User: The target is a DUF5405 domain-containing protein from Enterobacterales.

Target sequence: MIMEISIGDKYVITADQYQYVLQERKTKKEGKDAGGEYLSNIGYFPKLSQLIVRLCHLEVMTSDVQTLQAVEQHIARLSMEIETAFRSEVEVS

Starting nanobody, numbered sequentially along the chain: QVQLVESGGGLVQPGGSLRLSCAASGFSLIRYLPNWYRQVPGQGLEWVTSIYASGNPRYADSVKGRFTVSRDNPKSTVSLQMNSLKPEDTGVYYCMARDIYNPDDEHWGQGTQVTVSS

Predicted structure:
């Protein structure tokens, strides 16, 4: 069994017996398989908390947020998506 | 022998339905991201749908609302229910599975013909 948890439309957390993997959903732009999706590896983490910290940092650094309030709202939204993803996984499995 | 095998294609009238199946043999689909592609005569391959291990599907705009993809992880199979078929859905449908950690590791099936014609 592979853990696979979607965080919004952009990110996926997968895990094996050794580590957590943060991945991003991407679409092939060229080749015979254009239009198809794949997962691009962002980072590997021994602890889920480290993955979450990196994801929060990445989201803030790559967004156009310019105020402390906007940063707070962005983090709150991301935290809710993470909690929802983990709650759904527990209830289904 | 590692392979993907599609089945369920055939001839159907416009408005009809077909259910395609894709079975993995020699490996488990759990670490893979399955896709369906189709080849319309005179054109290249067109992406149709993808389905993630959690059951989360993605669809091309041309098939949304008419096609439903599902997967059975224990059985290593993927199914594509095609409803309200149109002549423009005619083509060879291919199952392809891509490793979720190594996107260059992909397996293609041989294809199954779907023909929508009166």
């Amino acid at each position: 069994m592979i853990m696979e948890i979607s965080i919004g439309d952009k990110y996926v957390i997968t895990a094996d017996q050794y580590q957590y993997v943060l991945q991003e959903r991407k679409t092939k732009k060229e080749g015979k398989d254009a239009g198809g999706e794949y997962l691009s590896n962002i980072g590997y983490f021994p602890k889920l908390s480290q993955l979450i910290v990196r994801l929060c940092h990445l989201e803030v650094m790559t967004s156009d947020v310019q105020t402390l309030q906007a940063v707070e709202q962005h983090i709150a939204r991301l935290s809710m998506e993470i909690e929802t993803a983990f709650r759904s996984e527990v209830e289904v499995s | 022998q590692v392979q993907l095998v599609e089945s369920g294609g055939g001839l159907v009238q416009p408005g009809g339905s077909l259910r395609l199946s894709c079975a993995a043999s020699g490996f488990s689909l759990i670490r893979y991201l399955p896709n369906w592609y189709r080849q319309v005569p005179g054109q290249g391959l067109e992406w149709v749908t993808s389905i993630y291990a959690s059951g989360n599907p993605r669809y091309a705009d041309s098939v949304k609302g008419r096609f439903t993809v599902s997967r059975d992880n224990p059985k290593s199979t993927v199914s594509l229910q095609m409803n309200s078929l149109k002549p423009e859905d005619t083509g060879v449908y291919y199952c392809m599975a891509r490793d979720i950690y190594n996107p260059d590791d992909e397996h293609w099936g041989q294809g199954t013909q779907v023909t929508v014609s009166s």

Model: The structures and the direction of every binding change come from computation, with no measurement to confirm them.

User: What does S50E/Y52F/P103V do to the binder?

Model: It scores far below the starting design, and no reliable pose emerges. In CDR2, Y52F removes the hydroxyl that hydrogen-bonds to target E37, while S50E puts a negative charge near that same glutamate. In CDR3, P103V replaces a contact with target Y38. Charge repulsion is plausible, but the three effects cannot be separated.

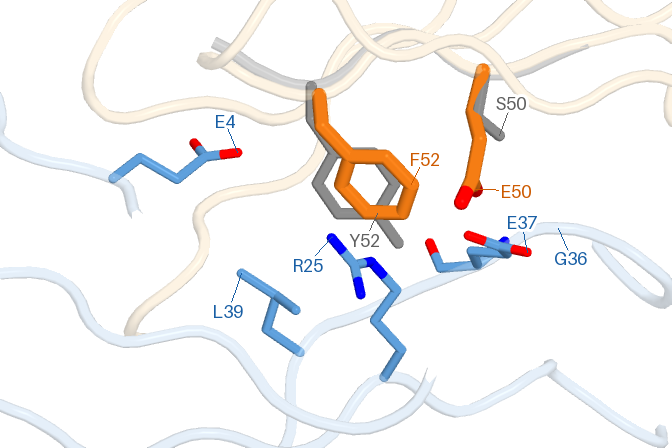
Y52F and S50E overlaid on the earlier pose near target E4, R25, E37 and L39, with old side chains gray, new ones orange and target residues blue. In every panel, a dashed line is a polar contact in that particular model; only those that persist from model to model count as bonds in the text.

User: What about S50K alone?

Model: This is predicted to weaken binding greatly, leaving the pose uncertain. Binder S50 only grazes target E37. Lysine would complement that charge, so its length may be the problem, which could apply to glutamate too.

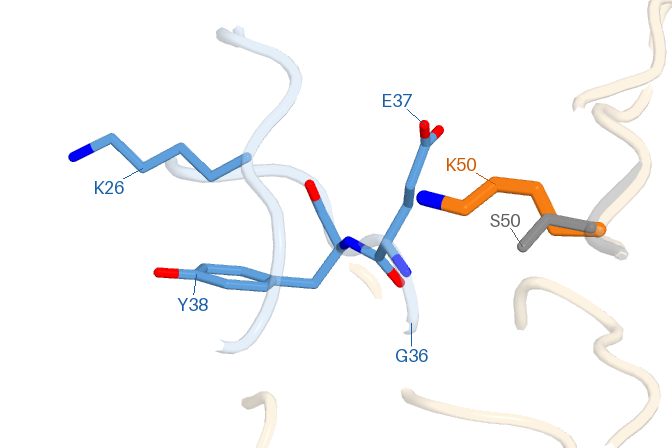
S50K overlaid on the earlier pose near target G36, E37 and Y38.

User: And I30H, in CDR1?

Model: It scores level with the starting design, which remains the running best. Histidine rests against target I2 as isoleucine does, and binder A53 adds contact with target E4. The I2 contact apparently does not require an aliphatic side chain.

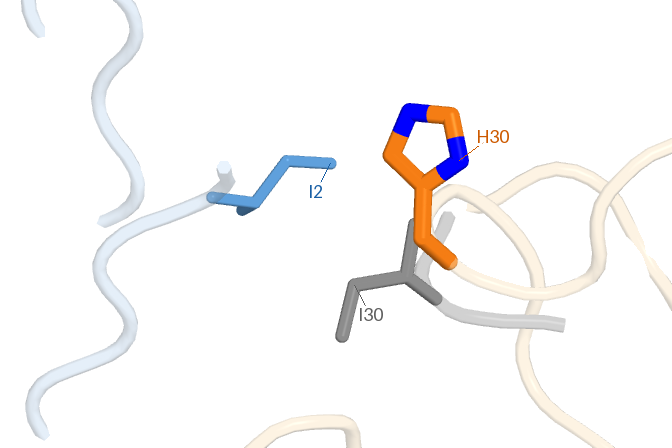
I30H beside target I2.

User: How does L33K fare?

Model: It scores far below the running best, with no dependable placement on the target. In CDR1, L33 lies against target E37 and Y38. Partly burying a charged amine there probably costs more than any attraction to E37 returns.

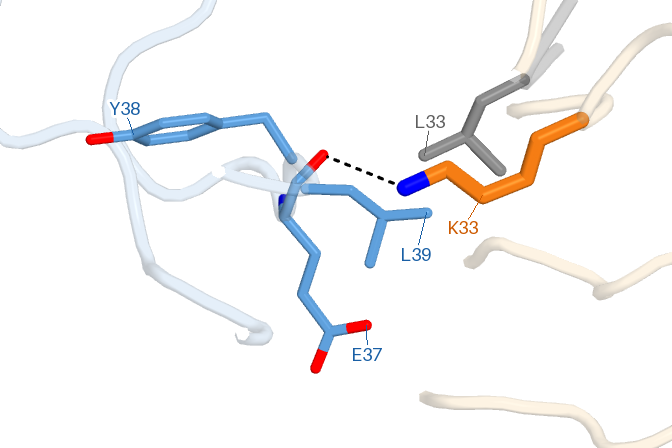
L33K with target E37, Y38 and L39.

User: What happens with Y52L/P57A/P103G?

Model: This design is predicted to strengthen binding and becomes the running best. Binder L52 keeps tyrosine's contacts with target E4, R25 and L39 but gives up the hydrogen bond to E37. A57 brushes target R25, and G103 loses proline's contact with target Y38.

Hydrogen bonds appear elsewhere: binder N35 to the backbone of target E37, binder S50 to E37, and binder N56 to target R25. Binder R58 loses some close contact with E37 but keeps their salt bridge. The smaller residues may let CDR2 settle closer, though no single substitution can take the credit.

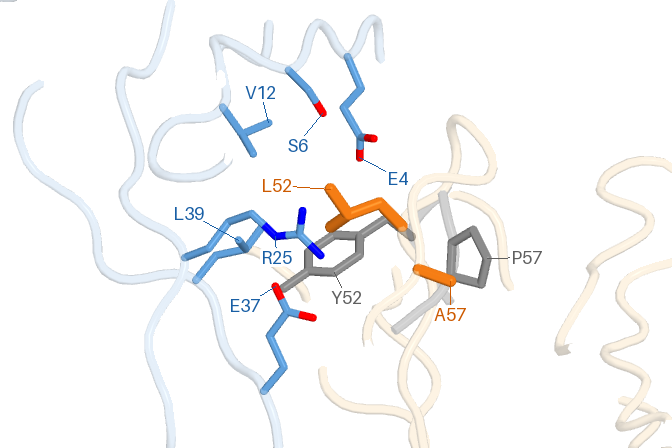
Y52L and P57A with target E4, R25, E37 and L39.

User: With those three carried forward, what does A53V do?

Model: Predicted binding weakens sharply, and the model finds no convincing pose. In CDR2, A53 hydrogen-bonds through its backbone to target E4. Valine can offer the same backbone bond, so the contacts do not explain the drop.

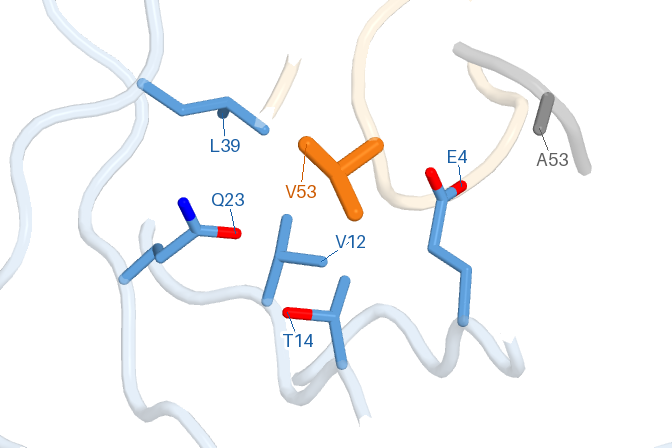
A53V overlaid on the earlier pose near target E4, V12 and T14.

User: And A53D/A57Y/M96R?

Model: It scores far below the running best, without a trustworthy pose. A53D brings an acid near target E4, A57Y adds bulk near target R25, and M96R adds a charge where CDR3 skims target D33. Repulsion from E4 is one possible cause among several.

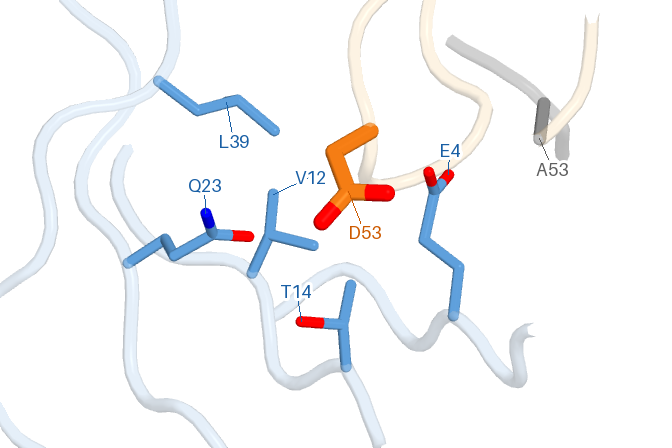
A53D overlaid on the earlier pose near target E4, T14 and Q23.

User: What does R58K do in CDR2?

Model: It is predicted to weaken binding greatly, and the pose becomes unreliable. In the running best, binder R58 forms salt bridges with target D9 and E37, hydrogen-bonds to the D9 backbone and lies against target R25 despite their like charges. Lysine keeps the charge, so arginine's broad guanidinium group, able to reach several partners, probably matters.

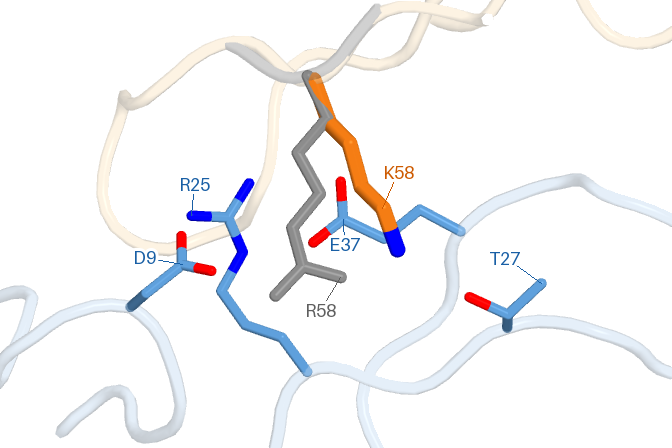
R58K overlaid on the earlier pose near target D9, R25 and E37.

User: How about N56V?

Model: The design scores about even with the running best and is not kept. In CDR2, valine trades asparagine's hydrogen bond to target R25 for glancing contact with S6 and R25, while binder L52 loses touch with target L39. That hydrogen bond looks dispensable.

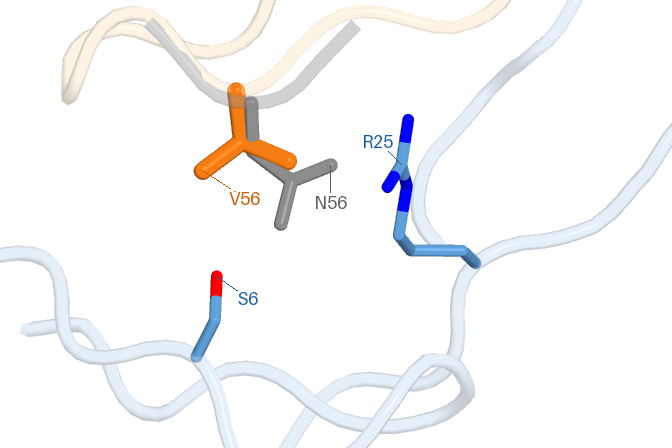
N56V with target S6 and R25.

User: What comes of R31S/L33R/R98N?

Model: It scores far below the running best, with the binder's position unresolved. R31S shortens a side chain touching target I2, and R98N removes CDR3's salt bridge to target D33. L33R puts a charge against target E37, Y38 and L39, echoing L33K, but any of the three could contribute.

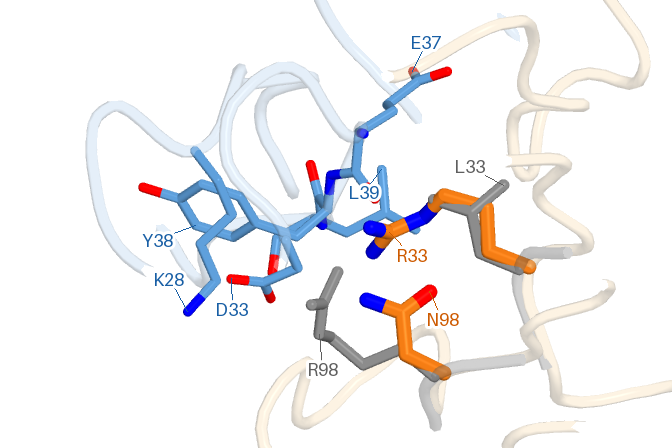
R98N and L33R overlaid on the earlier pose near target D33, E37, Y38 and L39.

User: And A53S/N56S/R98K?

Model: A large weakening of binding is predicted, and no firm pose results. The serines replace CDR2 residues bonded to target E4 and R25. Binder R98 pairs with target D33, hydrogen-bonds to the E37 backbone and touches Y38. Lysine may not reproduce all that, although its effect is not isolated.

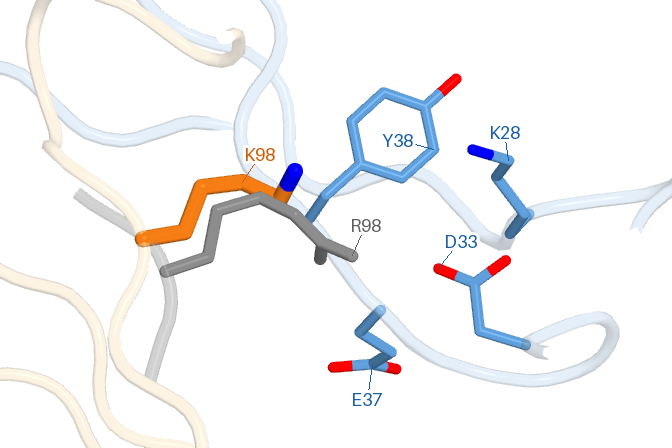
R98K with target K28, D33, E37 and Y38.

User: What does L33Y do?

Model: It scores below the running best. Tyrosine keeps leucine's contacts with target E37, Y38 and L39 and adds hydrogen bonds to R25 and E37, while binder Y37 gains contact with target G36. However, binder R98 loses its hold on the target's E37 backbone and Y38. The larger ring may disturb the local fit, so extra hydrogen bonds need not mean a better design.

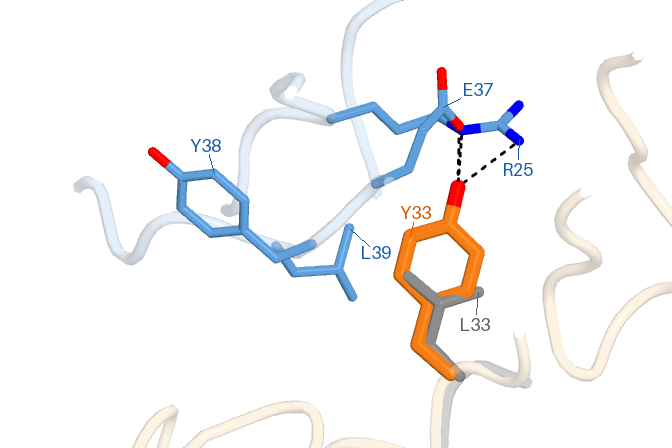
L33Y with target R25, E37, Y38 and L39.

User: And L33I?

Model: Predicted binding is essentially unchanged, so leucine stays. Isoleucine still meets target Y38 and L39, though not E37, and binder L52 loses contact with L39. Together, the substitutions here suggest a preference for a medium-sized aliphatic side chain.

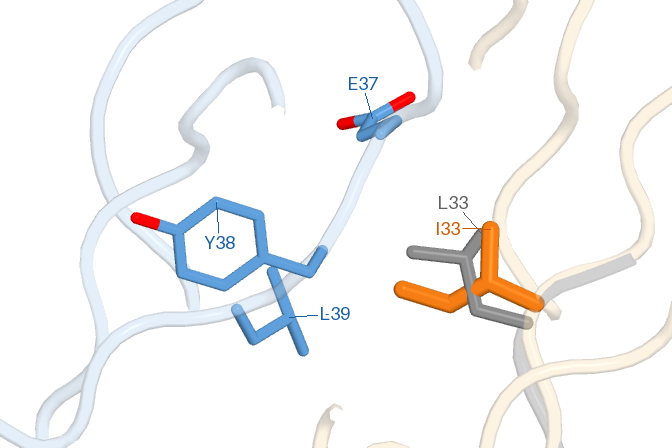
L33I with target E37, Y38 and L39.

User: How does A57M fare?

Model: It scores far below the running best and yields no credible pose. Binder A57 hardly reaches target R25, so contacts offer little explanation. A larger side chain might alter the shape of CDR2, which would also fit the design containing A57Y.

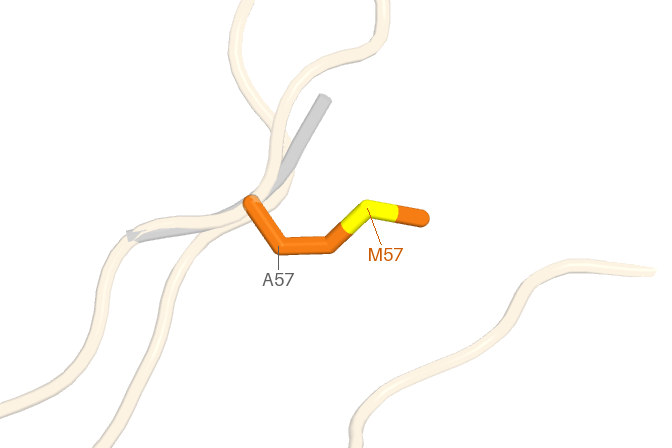
A57M overlaid on the earlier pose, with no target residue close enough to draw.

User: What about N35Y/R98K/Y101V?

Model: This is predicted to weaken binding greatly, with the pose left in doubt. N35Y replaces a CDR1 residue bonded to the target's E37 backbone, and R98K alters the partner of target D33. In CDR3, Y101V removes a ring that covers target T14, V21 and Q23, along with its hydrogen bond to T14. The blame cannot be apportioned.

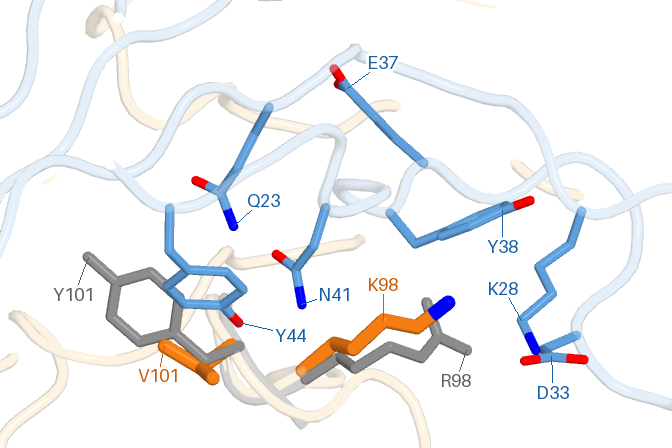
Y101V and R98K overlaid on the earlier pose near target Q23, D33, Y38 and N41.

User: What does E106Y do?

Model: It scores above the running best and takes its place. In CDR3, E106 sits near target D33, two negative charges close together. Tyrosine makes no lasting contact with the target, so the gain probably comes from relieving that repulsion. Binder R58 regains close contact with target E37, while binder R98 loses its contacts with the target's E37 backbone and Y38, which are evidently not essential.

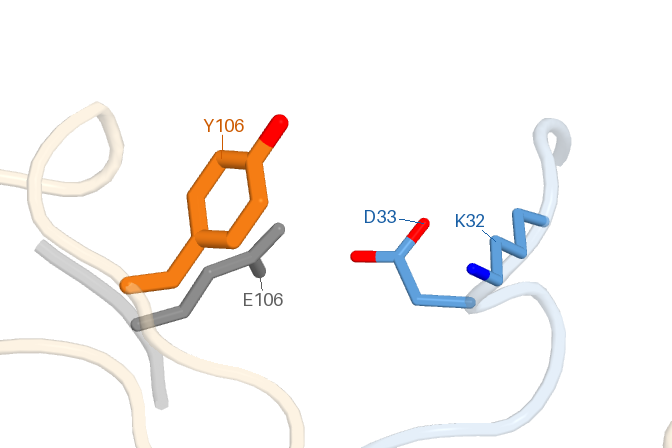
E106Y with target K32 and D33.

User: With E106Y carried forward, what about I30N/R31Y/N56V?

Model: It scores far below the running best. Binder N30 only skims target I2, Y31 keeps contact with I2, and V56 loses the hydrogen bond to target R25. Binder R58 also loosens against target E37. Binder R98 recovers its contacts with target E37 and Y38, and binder D104 forms a salt bridge with target K28, yet these gains do not compensate.

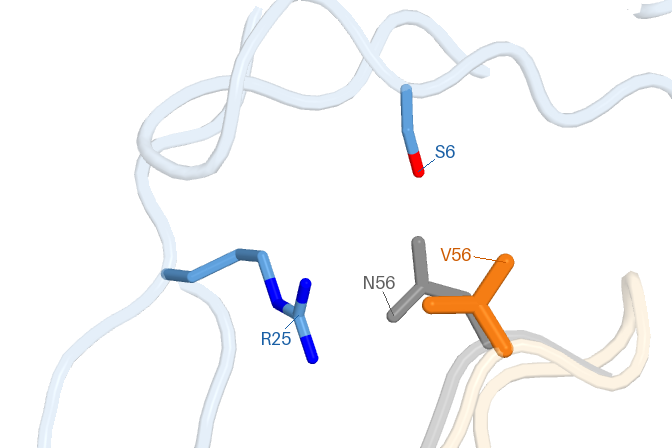
N56V with target S6 and R25.

User: And N56V alone on this running best?

Model: It makes no appreciable difference to predicted binding and is not kept. Valine again just brushes target S6 and R25, and binder L52 loses target L39. This points to I30N, R31Y or the combination as the source of the previous drop.

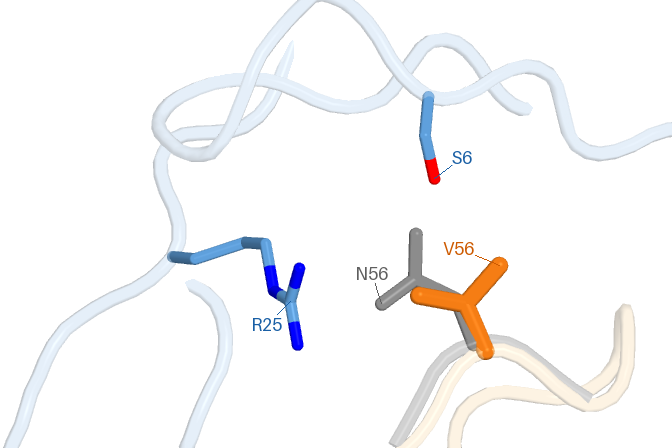
N56V beside target S6 and R25.

User: What happens with A53V/N56V/D99H?

Model: It scores on a par with the running best, which stands. Binder V53 rests against target I2 and E4 in place of alanine's backbone hydrogen bond, and V56 grazes target S6 and R25. In CDR3, neither D99 nor H99 holds a target contact, while binder N35 gains contact with target G36. Since A53V alone scores far below an earlier running best, its effect seems to depend on the surrounding sequence.

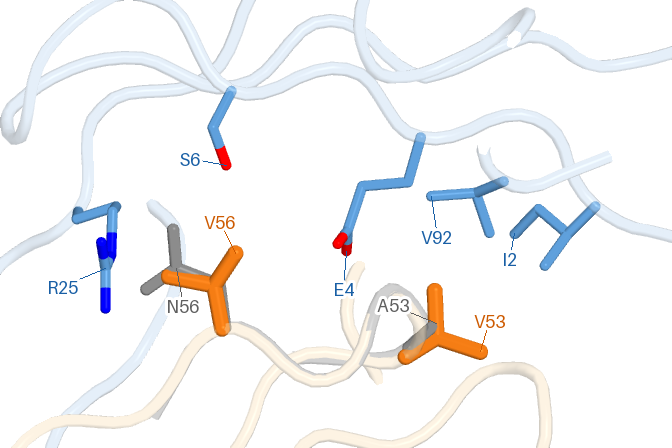
A53V and N56V with target I2, E4, S6 and R25.

User: Which design is best overall?

Model: The one carrying Y52L/P57A/P103G/E106Y. It scores far above the starting design, and its predicted interface is moderately confident.

Final sequence: QVQLVESGGGLVQPGGSLRLSCAASGFSLIRYLPNWYRQVPGQGLEWVTSILASGNARYADSVKGRFTVSRDNPKSTVSLQMNSLKPEDTGVYYCMARDIYNGDDYHWGQGTQVTVSS

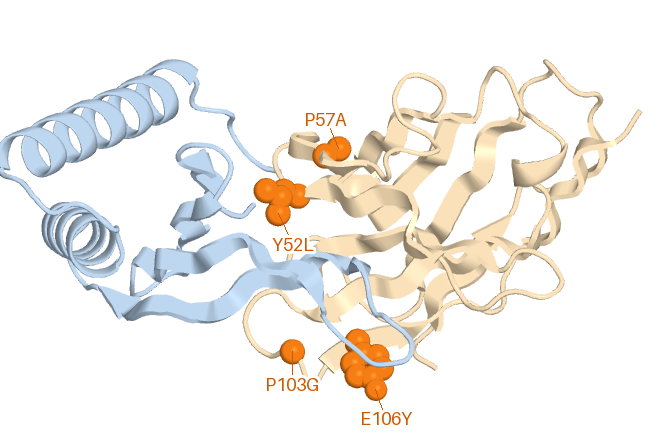
The whole final complex, with the target pale blue, the binder pale orange and side chains that differ from the start as orange spheres.

User: What does this target want from a binder?

Model: The predictions favor a close fit around target E37, Y38 and L39: leucine or isoleucine at binder position 33, small polar S50 and N35 for hydrogen bonds, and R58 to pair with E37. L52, against target E4, R25 and L39, is favored as part of a set with A57 and G103.

Near target D33, they favor keeping binder R98 and removing the acid at binder position 106. Framework Y37, L45, W47 and W108 cradle the target's K32 to G36 stretch, while binder I100 and Y101 engage target T14, V21, Q23, L39 and N41. Support for these framework and CDR3 contacts, and for N35 and R98, is mainly structural, since none is changed alone.

Binder position 30 accepts histidine and position 56 accepts valine, while valine at 53 depends on context. The predictions argue against long charged side chains at 33 or 50, tyrosine at 33, bulk at 57 and lysine in place of R58.